# Mutating a nanobody against a CGNR zinc finger protein

The surface covered by this nanobody (VHH) consists of a short strand, flanked by helices and loops, on a CGNR zinc finger domain-containing protein from Actinomycetes. All structures and binding effects described here are predicted by computation, and none is measured.

Target sequence: MSFAFVSGDLALDFLGTLKWRDGDQEELLSSPRDLASWALQAGVMTEPPRLSAAQFTALVELRESVYRLVKGTLAGSGWPEEDLRRVNSYADAPAPSFTLTDTGVRRHGTARSLGGEIARAAAELLSRRDELVIRECGRDDCTRIFIDRSRTGNRRWCDMEECGNRIKAAQYRARRRAQ

Starting binder: QVQLVESGGGLVQAGGSLRLSCAVSGRTSRVYTAGWFRQAPGKEREFVAGINRNSGRSYVADSAKGRFTISRDNAKNSVYLQMDSLKPEDTALYYCAAGNFYSGRISKSPERYDYWGQGTQVTVSS

Folding the sequences together gives this model.
Amino acid sequence: MSFAFVSGDLALDFLGTLKWRDGDQEELLSSPRDLASWALQAGVMTEPPRLSAAQFTALVELRESVYRLVKGTLAGSGWPEEDLRRVNSYADAPAPSFTLTDTGVRRHGTARSLGGEIARAAAELLSRRDELVIRECGRDDCTRIFIDRSRTGNRRWCDMEECGNRIKAAQYRARRRAQ
Amino acid sequence: QVQLVESGGGLVQAGGSLRLSCAVSGRTSRVYTAGWFRQAPGKEREFVAGINRNSGRSYVADSAKGRFTISRDNAKNSVYLQMDSLKPEDTALYYCAAGNFYSGRISKSPERYDYWGQGTQVTVSS
């Protein structure tokens, strides 16, 4: 299963690495290698970071802390103190190093700098939440969260291919069976 | 998934009051915004009022400001529109709407709302 970058925000894309959160959850980050691959595909780094098992586990915990902070914001239930501390701790980390070469910019760093980029994106999102439209996917079993930047404000699915088309196809078949 | 049922409409004389209710059922944990829209014959659906579920922050359209109040009762999963000092131009079919979205400014655009009720008629006689 490949990673999807459909949320319009680095932190929200990171949350999407655990799919179907309210049902039969699908964990896309099964190993440190999967997370290093995500960092490359997300554009945080151009070289895979070295991640220990402990660092991997801590970054998955960061993902879940960010999820709880975002859901708390949407639902008005507040921010658990431990989750806020975890995000702020990572947000204090140095950014990945940048090296200009004749073929472009190389971005490289550590588990801390990867967590820092994610945490800073989350902090920016949460601090500017009132300037955004933050939406949950319209498919009942999908729990992906995205920023709706559509011109008419009517983007209902995180991904038309995975969620929008499947809903429309299922609704079409259900109506035909009811006839 | 989310169903909205309006009630409280009817016939009332100008200057009177009505209270509309919208019962929200189904998967309500993802409903973050609710509002009221109305549509008079031959006109487009227009925003009346909206409310943020968590903060209670609300916005009422200029045509109804000072006369209408939107409120919610999260324990009953309900949204209310108190309409006072009604005018004949308030005559319309009133729709409850809800959405799986958070917005700092209450959205006036019907396209942003995911779920709609069937509407309740309000008729204001002169």

Residues are numbered sequentially along each chain, without an antibody numbering scheme. In the starting model, binder N100 and Y102 in CDR3 form backbone hydrogen bonds with the target strand, I134–E136. CDR1 faces the target's acidic D22, E136 and D140, while CDR2 rests against target A75 and G76. Each candidate is built from the reference, the best design so far, and compared with it. The starting binder is the first reference.

## 1. Y32V and R112T

As a result of Y32V and R112T, much predicted affinity is lost. In the reference, Y32 in CDR1 hydrogen-bonds to target K71 and E136 and lies against L74 and A75, while R112 in CDR3 contacts target V133, R135 and G153. Both replacements are shorter, and valine lacks a hydroxyl. The candidate cannot be placed reliably, so its contacts are unknown.

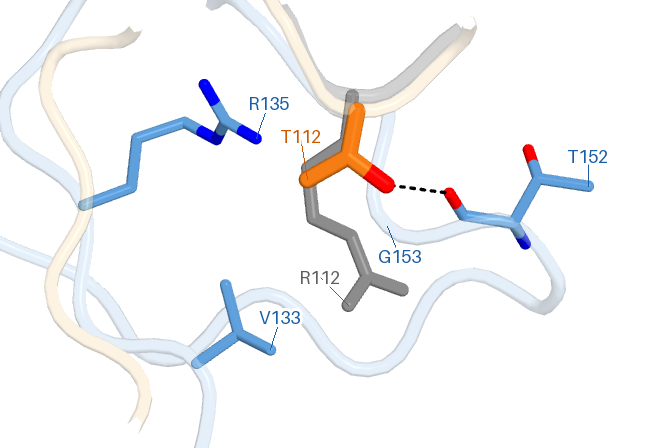
R112T near target V133, R135, T152 and G153, with the old side chain gray, the new one orange and target residues blue. Each close-up shows one of several predicted models, with close polar atoms joined by dashes; only those that persist from model to model count as bonds in the text.

## 2. Y32D and G104M

The model suggests that Y32D with G104M leaves affinity far lower than before. Aspartate removes the ring and could bring negative charge near target E136. Methionine adds bulk in CDR3, where glycine only grazes target R129, D130 and L132. Either could be responsible, and no dependable bound structure emerges.

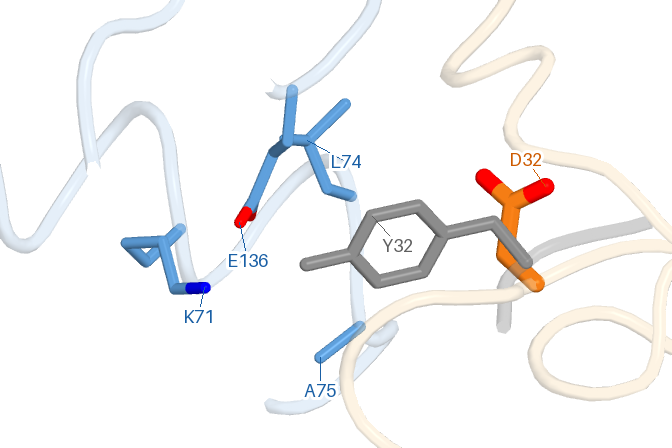
Y32D, laid onto the reference pose, near target K71, L74, A75 and E136.

## 3. N54W and F101W

The variant carrying N54W and F101W shows a predicted affinity loss. W54 in CDR2 still rests on target A75 and G76, and W101 in CDR3 on target V133 and R135. The larger rings find no new partners, although binder N100 gains hydrogen bonds to target R135 and the E136 backbone. These contacts do not explain the decline.

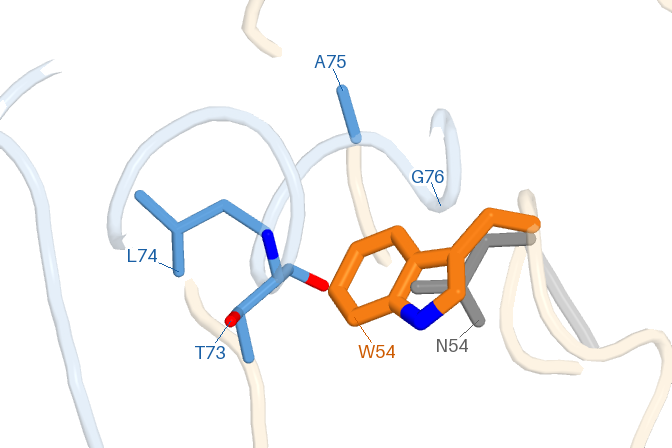
N54W near target T73, L74, A75 and G76.

## 4. R30Y and N54V

For binding, R30Y with N54V is predicted to be very harmful. R30 in CDR1 forms a salt bridge with target E136 and a hydrogen bond to the D140 backbone. Tyrosine lacks the charge that suits this acidic patch, a plausible cause, though valine also alters the side chain facing target A75 and G76. The binding geometry is unresolved.

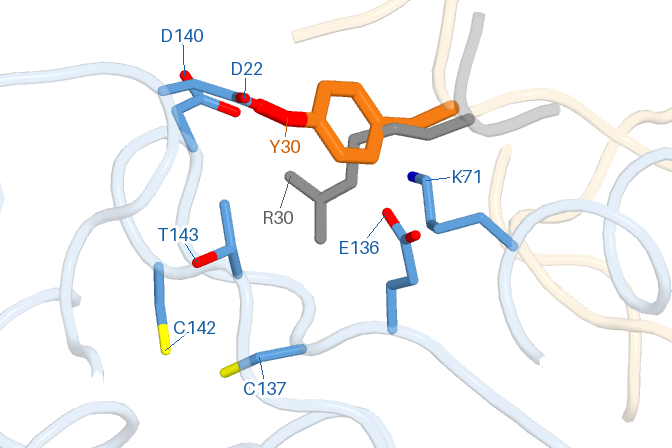
R30Y near target E136, C137, D140 and C142.

## 5. F101Y and R112L

Modeling suggests that, upon F101Y and R112L, the binder loses much of its affinity. Tyrosine adds a hydroxyl to the ring that covers target V133 and R135. Leucine cannot form a side-chain hydrogen bond to the target's G153 backbone, as arginine does. With no trustworthy complex, the cause remains open.

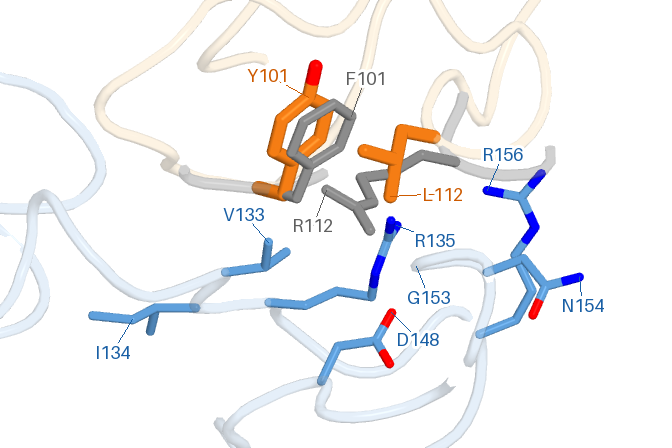
R112L and F101Y near target V133, R135, G153 and R156.

## 6. F101E and D114W

With F101E and D114W, predicted affinity falls steeply. Glutamate replaces an aromatic contact with a charge beside the target's nonpolar V133. Tryptophan is bulky and cannot make the salt bridges that D114 in CDR3 forms with target R135 and R156. The candidate's placement is too uncertain to separate these effects.

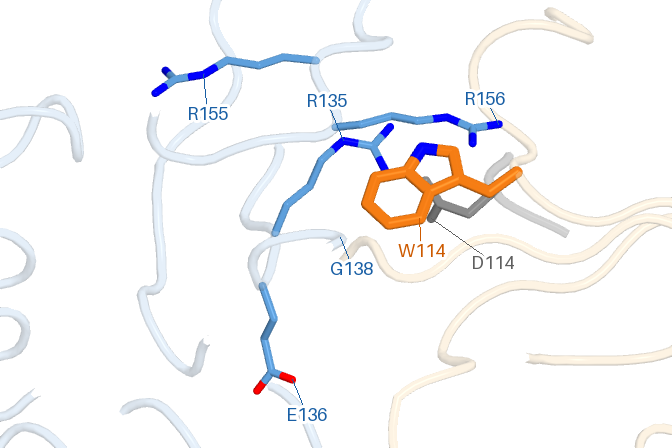
D114W near target R135, G138 and R156.

## 7. R30H and Y32R

The model suggests that R30H with Y32R leaves affinity far below that of the reference. Histidine is shorter than arginine and mostly neutral, a likely poorer partner for target E136. Arginine at binder position 32 supplies a charge but gives up the ring against target L74 and A75. No reliable arrangement is found.

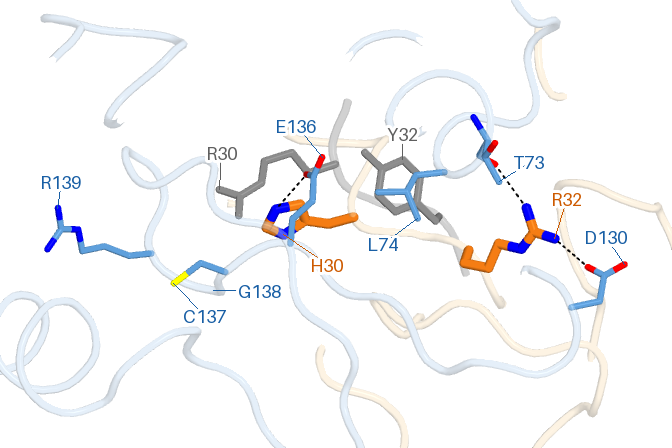
Y32R and R30H near target L74, D130, E136 and C137.

## 8. S29Y and F101Y

The S29Y, F101Y variant shows a large predicted affinity loss. S29 in CDR1 has no stable partner, whereas Y29 touches and hydrogen-bonds to target D22. Y101 keeps the contacts with target V133 and R135. The added contact does not account for the result. F101Y also appears in candidate 5, which casts suspicion on the hydroxyl without isolating it.

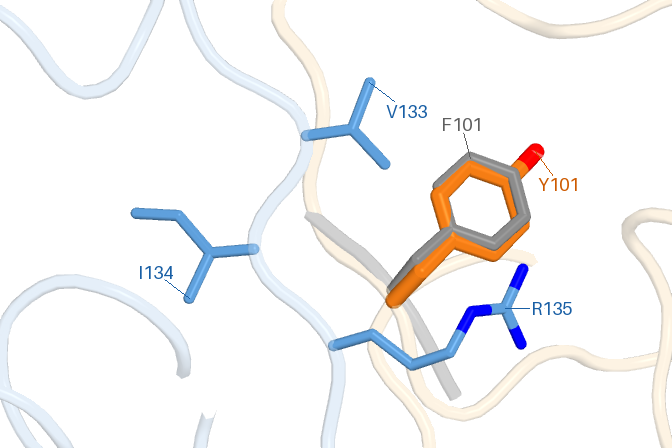
F101Y near target V133, I134 and R135.

## 9. Y32L and R112K

For binding, Y32L with R112K is expected to be strongly detrimental. Leucine is hydrophobic but cannot reproduce the tyrosine's hydrogen bonds to target K71 and E136. Lysine retains a positive charge, which in the reference sits close to the like charge of target R135. How this candidate docks is unclear.

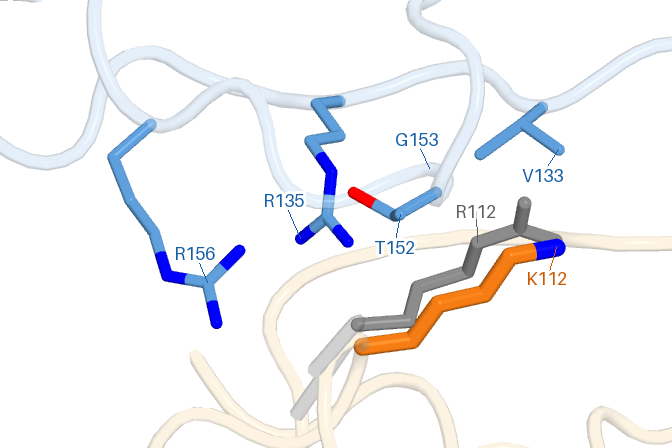
R112K near target V133, R135, G153 and R156.

## 10. R30F and E111V

Modeling suggests that, upon R30F and E111V, affinity drops sharply. Phenylalanine offers neither a charge for target E136 nor a donor for the D140 backbone. E111 in CDR3 only brushes target T152–N154, so R30F seems the likelier cause, although no credible complex is available to show this.

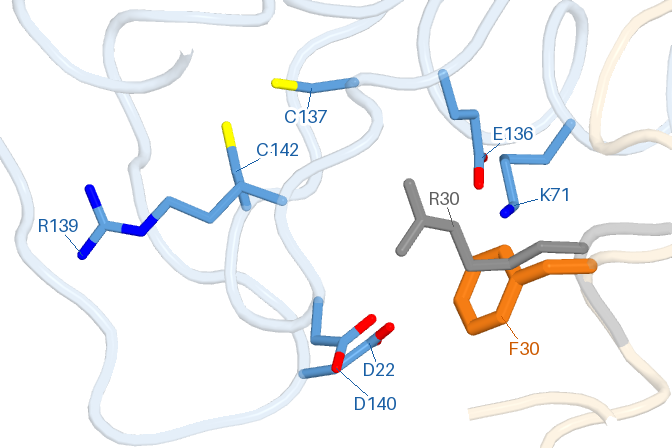
R30F near target E136, C137, D140 and C142.

## 11. R27K and R30I

As a result of R27K and R30I, a large share of predicted affinity is lost. R27 in CDR1 forms a salt bridge with target D22 and a hydrogen bond to the D140 backbone, but K27 hardly reaches either. I30 makes only marginal contact with target E136. Binder N100 gains hydrogen bonds to target R135 and E136, which apparently cannot offset the loosening of CDR1.

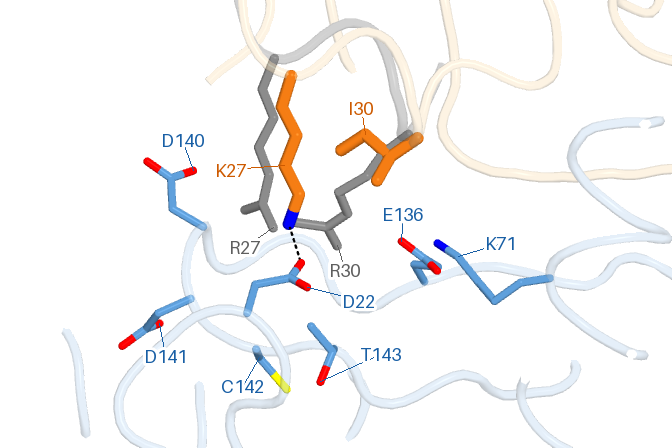
R30I and R27K near target D22, E136 and D140.

## 12. R30K and S103K

The model suggests that R30K with S103K leaves affinity higher than before. K30 stays against target E136 and trades the salt bridge and the D140 hydrogen bond for hydrogen bonds to the backbone of target C137, R139 and C142. Its compact ammonium group may suit the carbonyls of this loop. In CDR3, K103 lies against target V133, which serine only skims. Binder Y32 stops packing against E136 but keeps its hydrogen bond. Either mutation may contribute, and both enter the new reference.

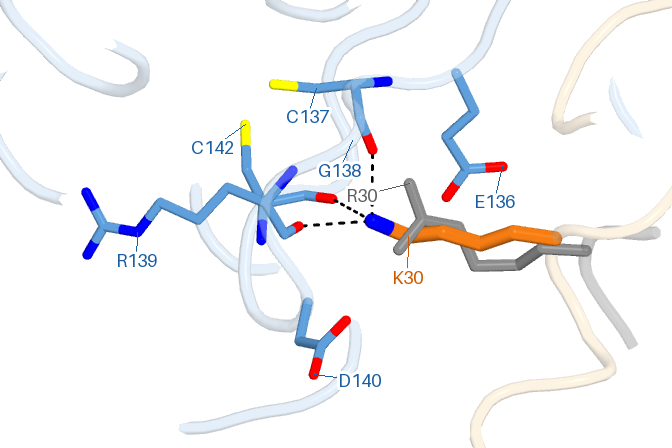
R30K near target E136, C137, R139, D140 and C142.

## 13. S29Q and G104R

The variant with S29Q and G104R shows a severe predicted affinity loss. Glutamine lengthens a side chain that has no lasting target contact. Arginine, like methionine in candidate 2, replaces a glycine near target D130 and L132, and might crowd the site or strain CDR3. The bound structure is too uncertain to tell.

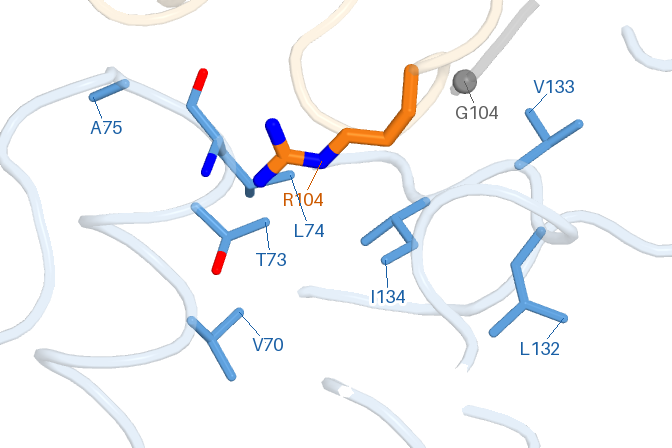
G104R, laid onto the reference pose, near target L74, L132, V133 and I134.

## 14. Y32P and R57Y

For binding, Y32P with R57Y is predicted to be highly unfavorable. Proline removes the ring and hydroxyl that engage target K71, L74, A75 and E136, and it constrains the CDR1 backbone. R57 in CDR2 has only a faint contact with target D130, so Y32P is the more probable cause. The candidate has no well-defined position on the target.

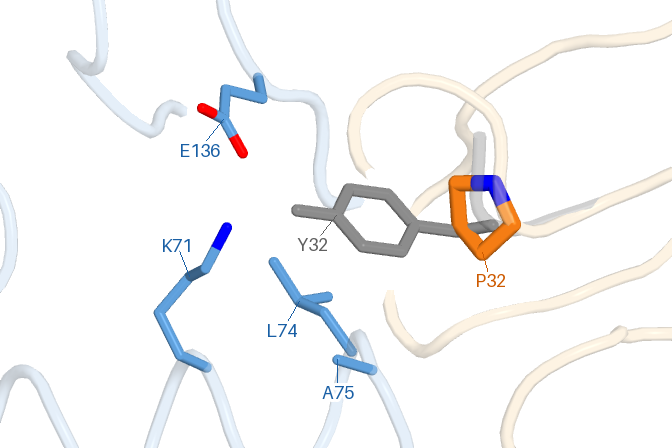
Y32P, laid onto the reference pose, near target K71, L74, A75 and E136.

## 15. K103S and K108Y

Modeling suggests that, upon K103S and K108Y, the binder loses affinity. Restoring serine gives up the close contact with target V133, while position 108 in CDR3 makes no persistent contact as either lysine or tyrosine. This is consistent with a contribution from K103, though an indirect effect of K108Y remains possible.

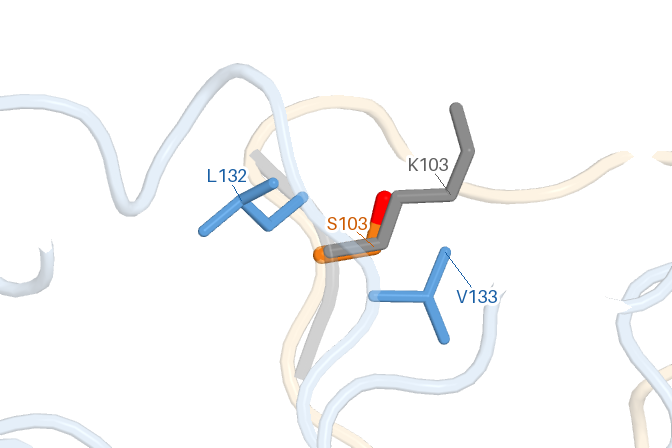
K103S near target L132 and V133.

## 16. R112E and D114M

As a result of R112E and D114M, predicted affinity is gained. E112 loses the contact with target V133 and the hydrogen bond to G153, but still rests on G153 and bonds through its backbone to target R135. Reversing the charge may relieve repulsion near R135. M114 gives up the salt bridges to target R135 and R156, stays against R156 and reaches G138. Elsewhere, binder K30 gains a salt bridge with target E136 and contact with D140, and binder N100 hydrogen-bonds to R135. Both mutations are retained, with their separate contributions unknown.

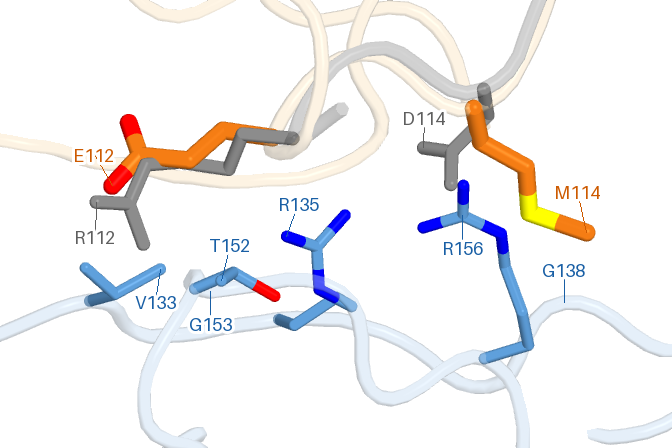
R112E and D114M near target R135, G138, G153 and R156.

## The final design and what the target favors

Candidate 16 is the best design overall. It carries R30K, S103K, R112E and D114M, has a confidently modeled interface and is predicted to bind better than the starting nanobody.

Final binder: QVQLVESGGGLVQAGGSLRLSCAVSGRTSKVYTAGWFRQAPGKEREFVAGINRNSGRSYVADSAKGRFTISRDNAKNSVYLQMDSLKPEDTALYYCAAGNFYKGRISKSPEEYMYWGQGTQVTVSS

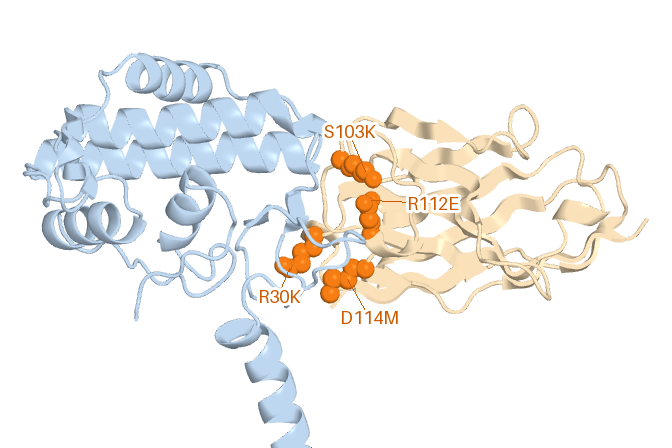
The whole final complex, with the target pale blue, the binder pale orange and side chains that differ from the start as orange spheres.

Because every candidate changes two residues, preferences at single positions are inferences. In CDR1, the predictions favor positive hydrogen-bond donors facing the acidic patch: arginine at 27 for target D22 and D140, and lysine at 30 for target E136 and the following loop. Tyrosine at 32 combines polar bonds to target K71 and E136 with a ring against L74 and A75.

In CDR3, binder N100 and Y102 pair with the target strand, and Y102 also engages target L74, R129 and D130. Neither is varied here. The predictions favor phenylalanine at 101 over target V133 and R135, and glutamate at 112 together with methionine at 114 beside target R135 and R156. Lysine at 103 may help, although its V133 contact is not evident in the final model.

The predictions argue against replacing binder Y32 or F101, placing aromatic or aliphatic residues at 30, and putting long side chains at 104, since every candidate with such a mutation fares worse than its reference.